# Antibody Fv design against a polymerase beta nucleotidyltransferase domain protein

The target was a bacterial polymerase beta nucleotidyltransferase domain-containing protein.

Target sequence: MQIRERDLKILQAIFSRFASVRRVLLFGSRATGTARRASDIDLAVVAPEMSPSEWTELAEQVEESSIIYRIDLVRLDTLPEGTLKEYILREGIPIYQAGES

Starting Fv, numbered sequentially along each chain: VH: DVQLQESGPSLVKPSQTLSLTCSVTGDTTTFFYWSWIRKFPGNRLEYMGYVQYTGNTNYNPSLKSRISITRDTSKNQYYLDLNSVTTEDTATYYCANSNGEYWGQGTLVTVSA VL: DIVLTQSPATLSVTPGNSVSLSCRASQSVELDLHWYQQKSHESPRLLIKYASIRVSGIPSRFRGRGRGTRFRLSINSVETEDFGMYFCQQIFKSPPTFGGGTKLEIK

Folding the sequences together gives this model.
Amino acid sequence: MQIRERDLKILQAIFSRFASVRRVLLFGSRATGTARRASDIDLAVVAPEMSPSEWTELAEQVEESSIIYRIDLVRLDTLPEGTLKEYILREGIPIYQAGES
Amino acid sequence: DVQLQESGPSLVKPSQTLSLTCSVTGDTTTFFYWSWIRKFPGNRLEYMGYVQYTGNTNYNPSLKSRISITRDTSKNQYYLDLNSVTTEDTATYYCANSNGEYWGQGTLVTVSA
Amino acid sequence: DIVLTQSPATLSVTPGNSVSLSCRASQSVELDLHWYQQKSHESPRLLIKYASIRVSGIPSRFRGRGRGTRFRLSINSVETEDFGMYFCQQIFKSPPTFGGGTKLEIK
Repeated sequence: MQIRERDLKILQAIFSRFASVRRVLLFGSRATGTARRASDIDLAVVAPEMSPSEWTELAEQVEESSIIYRIDLVRLDTLPEGTLKEYILREGIPIYQAGES
Repeated sequence: DVQLQESGPSLVKPSQTLSLTCSVTGDTTTFFYWSWIRKFPGNRLEYMGYVQYTGNTNYNPSLKSRISITRDTSKNQYYLDLNSVTTEDTATYYCANSNGEYWGQGTLVTVSA
Repeated sequence: DIVLTQSPATLSVTPGNSVSLSCRASQSVELDLHWYQQKSHESPRLLIKYASIRVSGIPSRFRGRGRGTRFRLSINSVETEDFGMYFCQQIFKSPPTFGGGTKLEIK
């Protein structure tokens, strides 16, 4: 798996604490299956109603987690229209959606 | 290349449990969710629910008392159980990955006495 | 549940002409709308995700647009391989729901 099951459970638990997180997409080399052992985990968060303070809190919880890989968080709903946003939407793979049990 | 294939009985009697298997082959290291969708006679599609690689589930509330979706990650198999079926559960059943890019070819299940 | 209403139910077109298919949501789904094609005896095929993003391998004659409650799928210069059913799907709220479909058929 391009994300360890243990790490995925940690991430999902963190995201579920924030009602404003609607969805999280994996992108980058782990989404295309080309990741090397030390590759970053690139995540795009869809949270159009999230406040700046909630975003900071989310980022802190991810950073303070026991996940050993570097995690790059991008807020998709604030990205300008353009090639990066289109790339993420085209290649991104859902790893979290609101309302999961 | 990823391939999904549904298997199970094509005929189920009312009040029984409909049980289907989705078998997945190919490189699935980026597929974290698997869904079941059904198509009724008359071309109506219904999203039934999904199971995540971690075992977490999300079910259509209309089915929540009757549905169970489970997985065996060591076999790359994902299972649908639908309890207490009626003739209204007659449909073609599909499994699909979470973003909808890969679908099985579908299996018709008829519920009939 | 969010209801998606597709119109028209059937659209007859001569190959080479262009068409536009409509999908209307009962409440805003923002950009969280996908389009599928399903030909006879085949599985659904994802064409457009997030209102306007073509899936890899989908011809450029397929274009999606819309936001909120109103969405359209355009097919420029329809080819004979394009005939079949087209469904919109929202993924904004659980459960995901599909429209009733538009049948694209030869005139």

All structures were computed, and every binding outcome was inferred from them rather than measured.

## 1. VL Y50L

VL Y50L, in CDR-L2, was predicted to impair binding severely. The tyrosine had rested against L89 on a target helix. The candidate could not be placed reliably, so its contacts were unknown, but leucine may have been too small to replace the ring. The starting Fv remained the parent sequence.

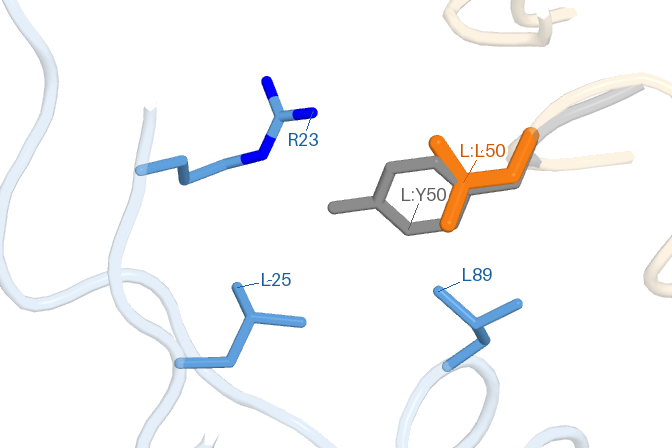
VL Y50L overlaid on the parent's pose, with the old side chain in gray, the new one in orange and target R23, L25 and L89 in blue. These views use one predicted model apiece and draw its polar contacts as dashes; the description keeps to bonds found in a majority of the models.

## 2. VH Y33W

In CDR-H1, VH Y33W was predicted to stabilize the complex and was carried forward. Tyrosine had touched target I95 and E100, hydrogen bonding to E100 and the Y96 backbone. Tryptophan gave up those bonds and lay along target strand residues P94, I95 and Y96. Its broader ring may have compensated, even though VH N56 and T57 also lost hydrogen bonds and VH F32 lost contact with target L8.

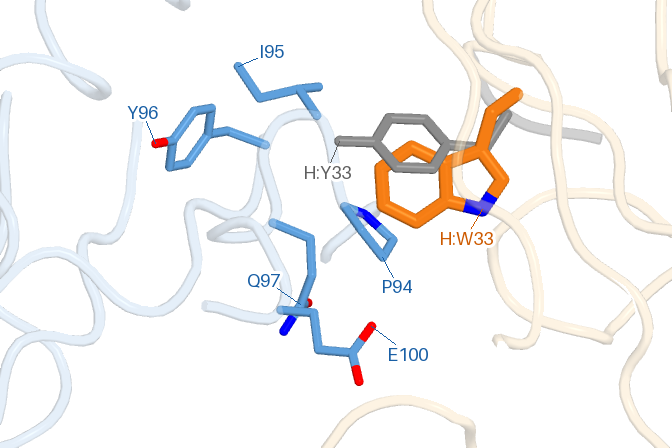
VH Y33W beside target P94, I95, Y96, Q97 and E100.

## 3. VH W33Y, Y53I and S98M

Together, VH W33Y, Y53I and S98M were predicted to improve binding, and this candidate became the parent sequence. The restored tyrosine hydrogen bonded to target E100 and the backbone of I95, Y96 and Q97. In CDR-H2, VH I53 kept the contact with target M1 and exchanged E5 for L8, a natural partner for an aliphatic side chain. In CDR-H3, serine had only grazed target I93 and P94, whereas the longer methionine packed against P94 and Q97.

VH F32 also regained target L8, and VH T54 gained a hydrogen bond to target Q12. Better nonpolar packing was a plausible cause, but no single substitution could be credited.

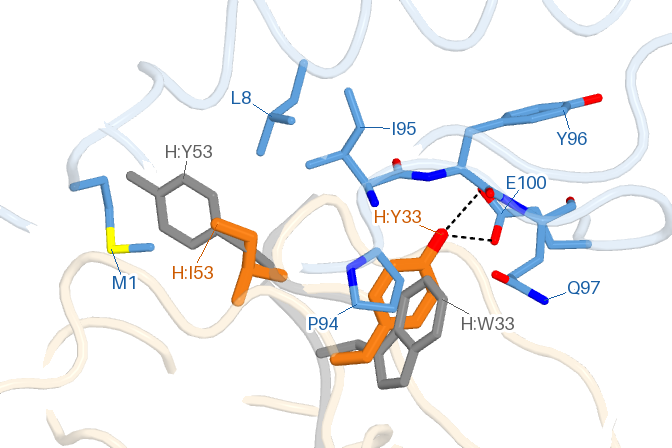
VH W33Y and Y53I with target M1, L8, P94 through Q97, and E100.

## 4. VH Y50I with VL I53E and F92R

Combining VH Y50I with VL I53E and F92R was predicted to destabilize the complex greatly, and none was kept. In the parent, VH Y50 had contacted target Q97 and hydrogen bonded to E100, VL I53 had met target L89 and R90, and VL F92 had lain against target R22. No dependable pose emerged. Lost packing or repulsion between VL R92 and target R22 could have contributed.

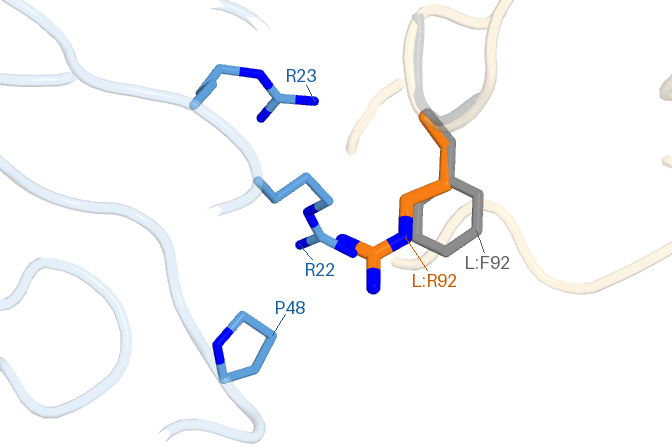
VL F92R overlaid on the parent's pose near target R22, R23 and P48.

## 5. VH Q52Y

The CDR-H2 substitution VH Q52Y was predicted to impair binding sharply and was dropped. Glutamine had hydrogen bonded to target Q12. Tyrosine instead packed against target Q12 and I95 and bonded to the I95 backbone. Meanwhile, VH Y33 and Y50 lost their packing with target Q97, and VH N56 lost its packing with target E100, suggesting that the bulky ring displaced its neighbours.

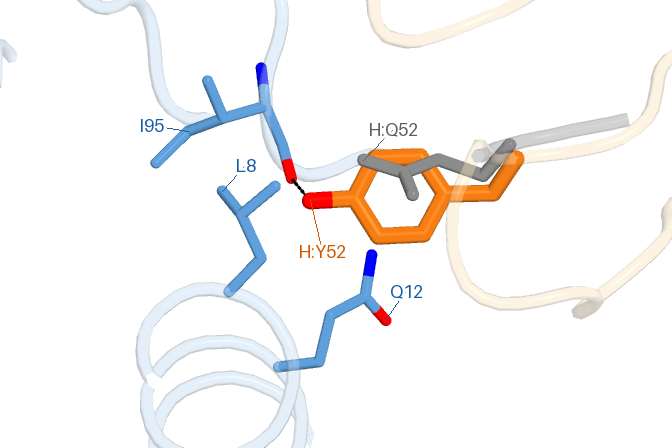
VH Q52Y with target L8, Q12 and I95.

## 6. VH N99L with VL D32R and I53L

A candidate carrying VH N99L, VL D32R and VL I53L was predicted to destabilize the complex severely, leaving the parent sequence in place. VH N99 had hydrogen bonded to the target G92 backbone, VL D32 had formed a salt bridge with target R23, and VL I53 had touched target L89 and R90. The new arrangement was too uncertain to read. Charge reversal opposite target R23 was a reasonable suspect, although it was not tested alone.

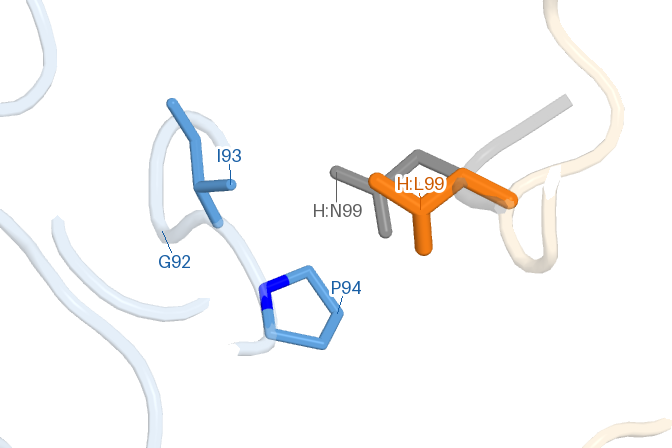
VH N99L with target G92, I93 and P94.

## 7. VH Y33L

VH Y33L was predicted to impair binding greatly and was discarded. Leucine still touched target P94 and I95, but it no longer reached Q97 or E100, and all the tyrosine's hydrogen bonds disappeared. Nearby, VH F32 lost contact with target I3. Since tryptophan had done well without those bonds, the missing feature was probably a large aromatic surface against the strand.

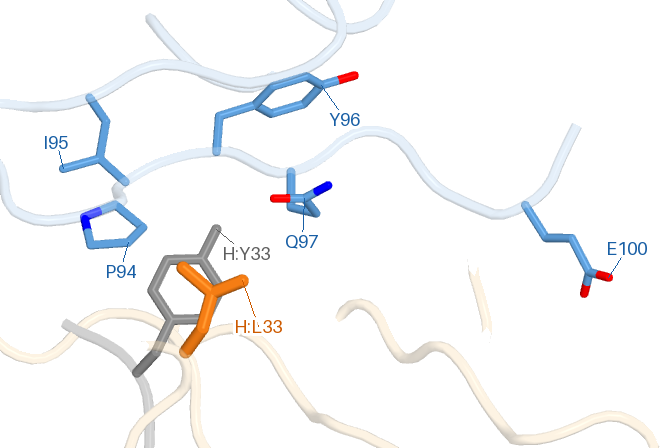
VH Y33L alongside target P94 through Q97 and E100.

## 8. VL K49N

In the framework, VL K49N was predicted to destabilize the complex, so lysine stayed. It had packed against target R90 and hydrogen bonded to that residue's backbone. Asparagine only brushed target L89, and VL I53 lost its own contact with L89. The shorter side chain apparently could not span the gap to the target backbone.

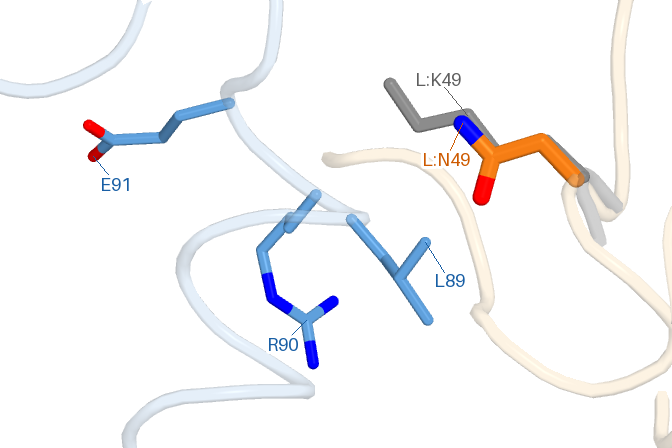
VL K49N near target L89, R90 and E91.

## 9. VH T29S, Y33F and N56S

VH T29S, Y33F and N56S were jointly predicted to impair binding and were not adopted. VH S29 preserved the contacts with target M1 and Q2. VH F33 kept target P94 and I95 but lost the tyrosine's hydrogen bonds. VH S56 made no lasting contact, where asparagine had bonded to target Q12 and touched E100 and S101. VH T54 and T57 lost hydrogen bonds too. The thinner polar network probably mattered, though the cost could not be divided among the substitutions.

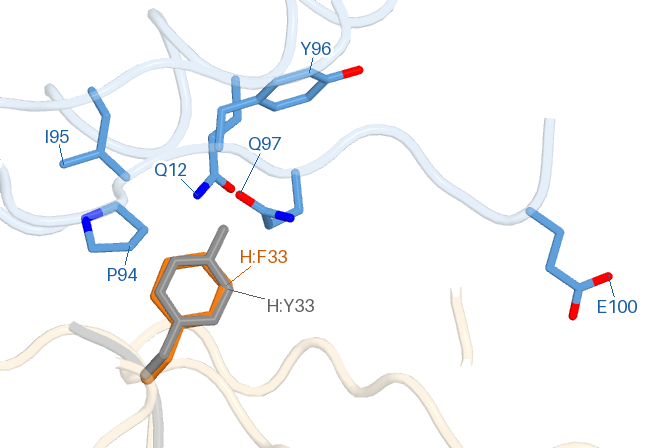
VH Y33F with target Q12, P94 through Q97, and E100.

## 10. VH N99Y

Predicted binding was essentially unchanged by VH N99Y in CDR-H3, and the parent sequence stood. Tyrosine retained the contact with target P94 and traded the hydrogen bond to the G92 backbone for packing against L25. VL K49 gained a bond to the target L89 backbone, while VL R54 lost one to target R90. These exchanges seemed to cancel.

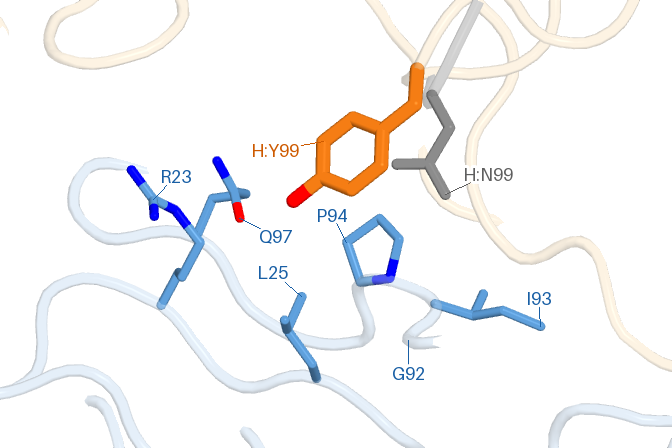
VH N99Y among target R23, L25, G92, I93, P94 and Q97.

## 11. VH T30R

VH T30R, in CDR-H1, was predicted to improve binding and entered the parent sequence. Threonine had touched target Q2 and A31, whereas arginine lay against target T32 without forming a salt bridge. Elsewhere, VH Y33 gained packing with target Y96 and VH T54 with target Q12, and VH N56 replaced VH Y50 as a hydrogen bond partner of target E100. The local contact alone did not clearly explain the gain, which may have reflected a small resettling of VH.

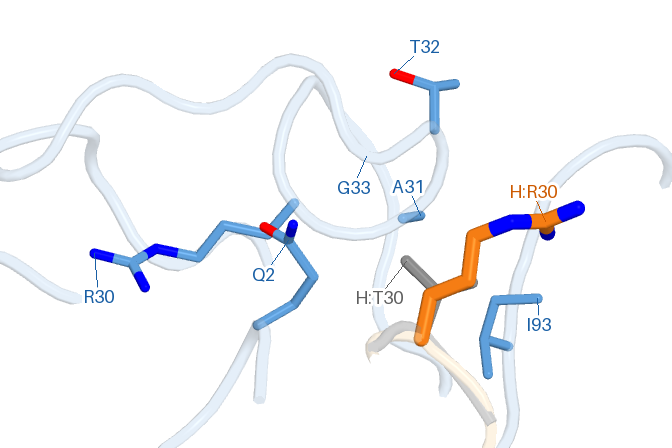
VH T30R with target Q2, R30, A31, T32, G33 and I93.

## 12. VH T57S

The CDR-H2 substitution VH T57S was predicted to leave the complex about as stable as before and was not retained. Both residues hydrogen bonded to target S101 backbone to backbone, which presumably made threonine's methyl group dispensable. VH Y50 recovered its bond to target E100 without evident benefit.

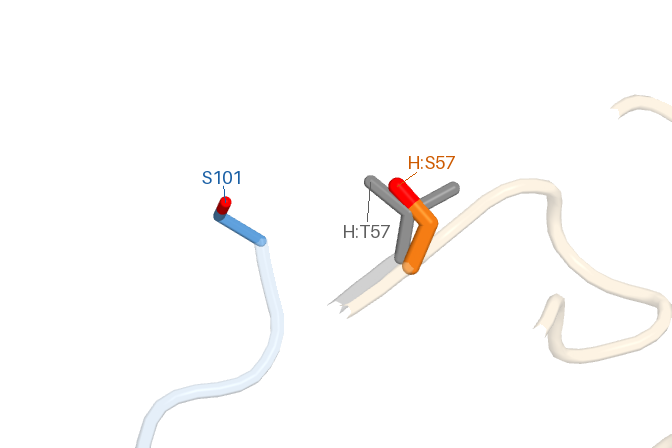
VH T57S next to target S101.

## 13. VH F32M

In CDR-H1, VH F32M was predicted to destabilize the complex, and phenylalanine was kept. Its ring had sat in a hydrophobic cluster of target M1, I3, L8, L26, I93 and I95. Methionine made only glancing contacts in that area, suggesting that a flexible chain filled it less well. The VH T29 bond to target Q2, the VH N99 bond to target G92 and the VH R71 salt bridge with target E5 also vanished. Gains elsewhere, including a salt bridge from VL R67 to target E81, did not compensate.

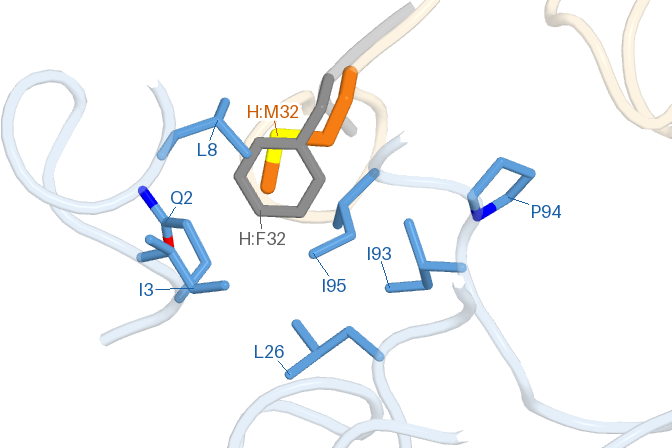
VH F32M among target Q2, I3, L8, L26 and I93 through I95.

## 14. VH T57S with VL D32E and R54W

VH T57S with VL D32E and R54W was predicted to have little net effect on binding, so the parent sequence was unchanged. VH S57 held the backbone bond to target S101, and VL E32 preserved both the negative charge and the salt bridge with target R23. VL W54 packed against target R90, which arginine had scarcely reached, and VH R30 picked up target I93. The added packing brought no clear advantage in this combination.

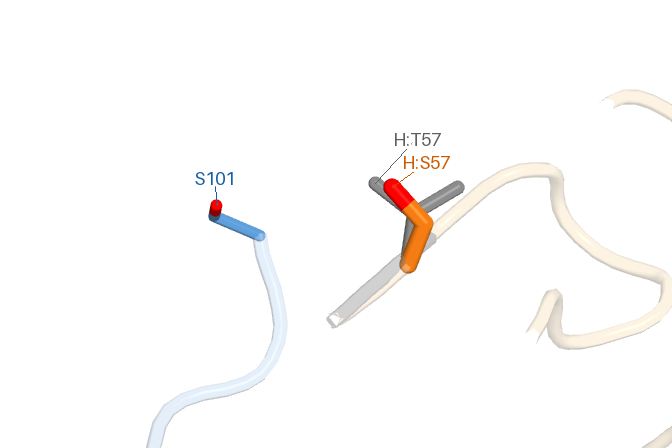
VH T57S shown with target S101.

## 15. VH R30H and T54Q with VL I91R

The combination of VH R30H, VH T54Q and VL I91R was predicted to impair binding heavily and was rejected. VH H30 touched target I93 instead of T32. VH Q54 kept target L8 and bonded to the E5 backbone, but gave up threonine's contacts with K9 and Q12. VL R91 retained the backbone hydrogen bond to target R23. VH T29 lost target M1 and Q2, and VH F32 lost target L26, so a disturbed CDR-H1 may have contributed, although no one substitution could be blamed.

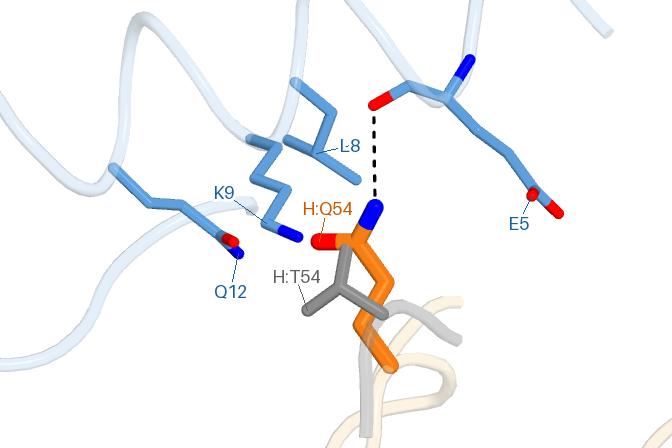
VH T54Q with target E5, L8, K9 and Q12.

## Final design

The best design was candidate 11, which differed from the start by VH T30R, Y53I and S98M. Together these were predicted to improve binding greatly, and the interface was modelled with confidence.

Final Fv: VH: DVQLQESGPSLVKPSQTLSLTCSVTGDTTRFFYWSWIRKFPGNRLEYMGYVQITGNTNYNPSLKSRISITRDTSKNQYYLDLNSVTTEDTATYYCANMNGEYWGQGTLVTVSA VL: DIVLTQSPATLSVTPGNSVSLSCRASQSVELDLHWYQQKSHESPRLLIKYASIRVSGIPSRFRGRGRGTRFRLSINSVETEDFGMYFCQQIFKSPPTFGGGTKLEIK

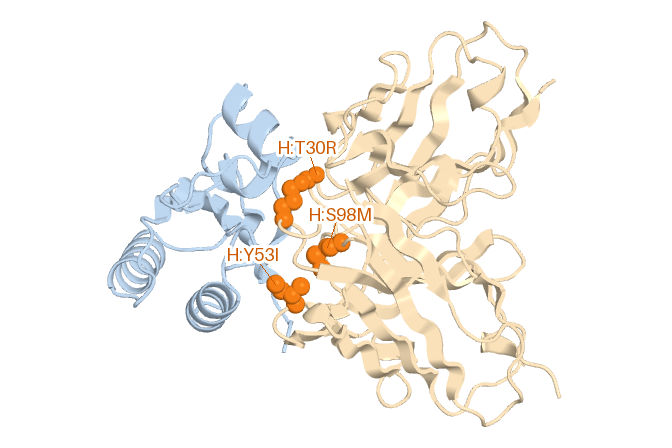
The final complex, with the target in pale blue, the Fv in pale orange and the side chains changed by VH T30R, Y53I and S98M as orange spheres.

## What this target wants from a binder

The predictions favored an aromatic core in CDR-H1: phenylalanine at VH 32 for the target's hydrophobic cluster, and tyrosine or tryptophan at VH 33 along the strand around target I95. Arginine was preferred to threonine at VH 30. Nonpolar VH I53 and M98, facing target L8 and P94, were favored as part of a combination. Around target Q12, the best models kept the modestly sized polar residues VH Q52, T54 and N56.

In VL, the predictions favored tyrosine at 50 against target L89 and lysine at 49 reaching the target R90 backbone. Acidic VL E30 and D32 paired with target R22 and R23, and glutamate appeared acceptable at VL 32. VH T57S and N99Y were also tolerated.

The predictions argued against replacing the rings at VH 32, VH 33 or VL 50 with aliphatic chains, putting a bulky ring at VH 52, or shortening VL K49. On weaker evidence from combined substitutions, they also disfavored positive charge opposite target R22 and R23.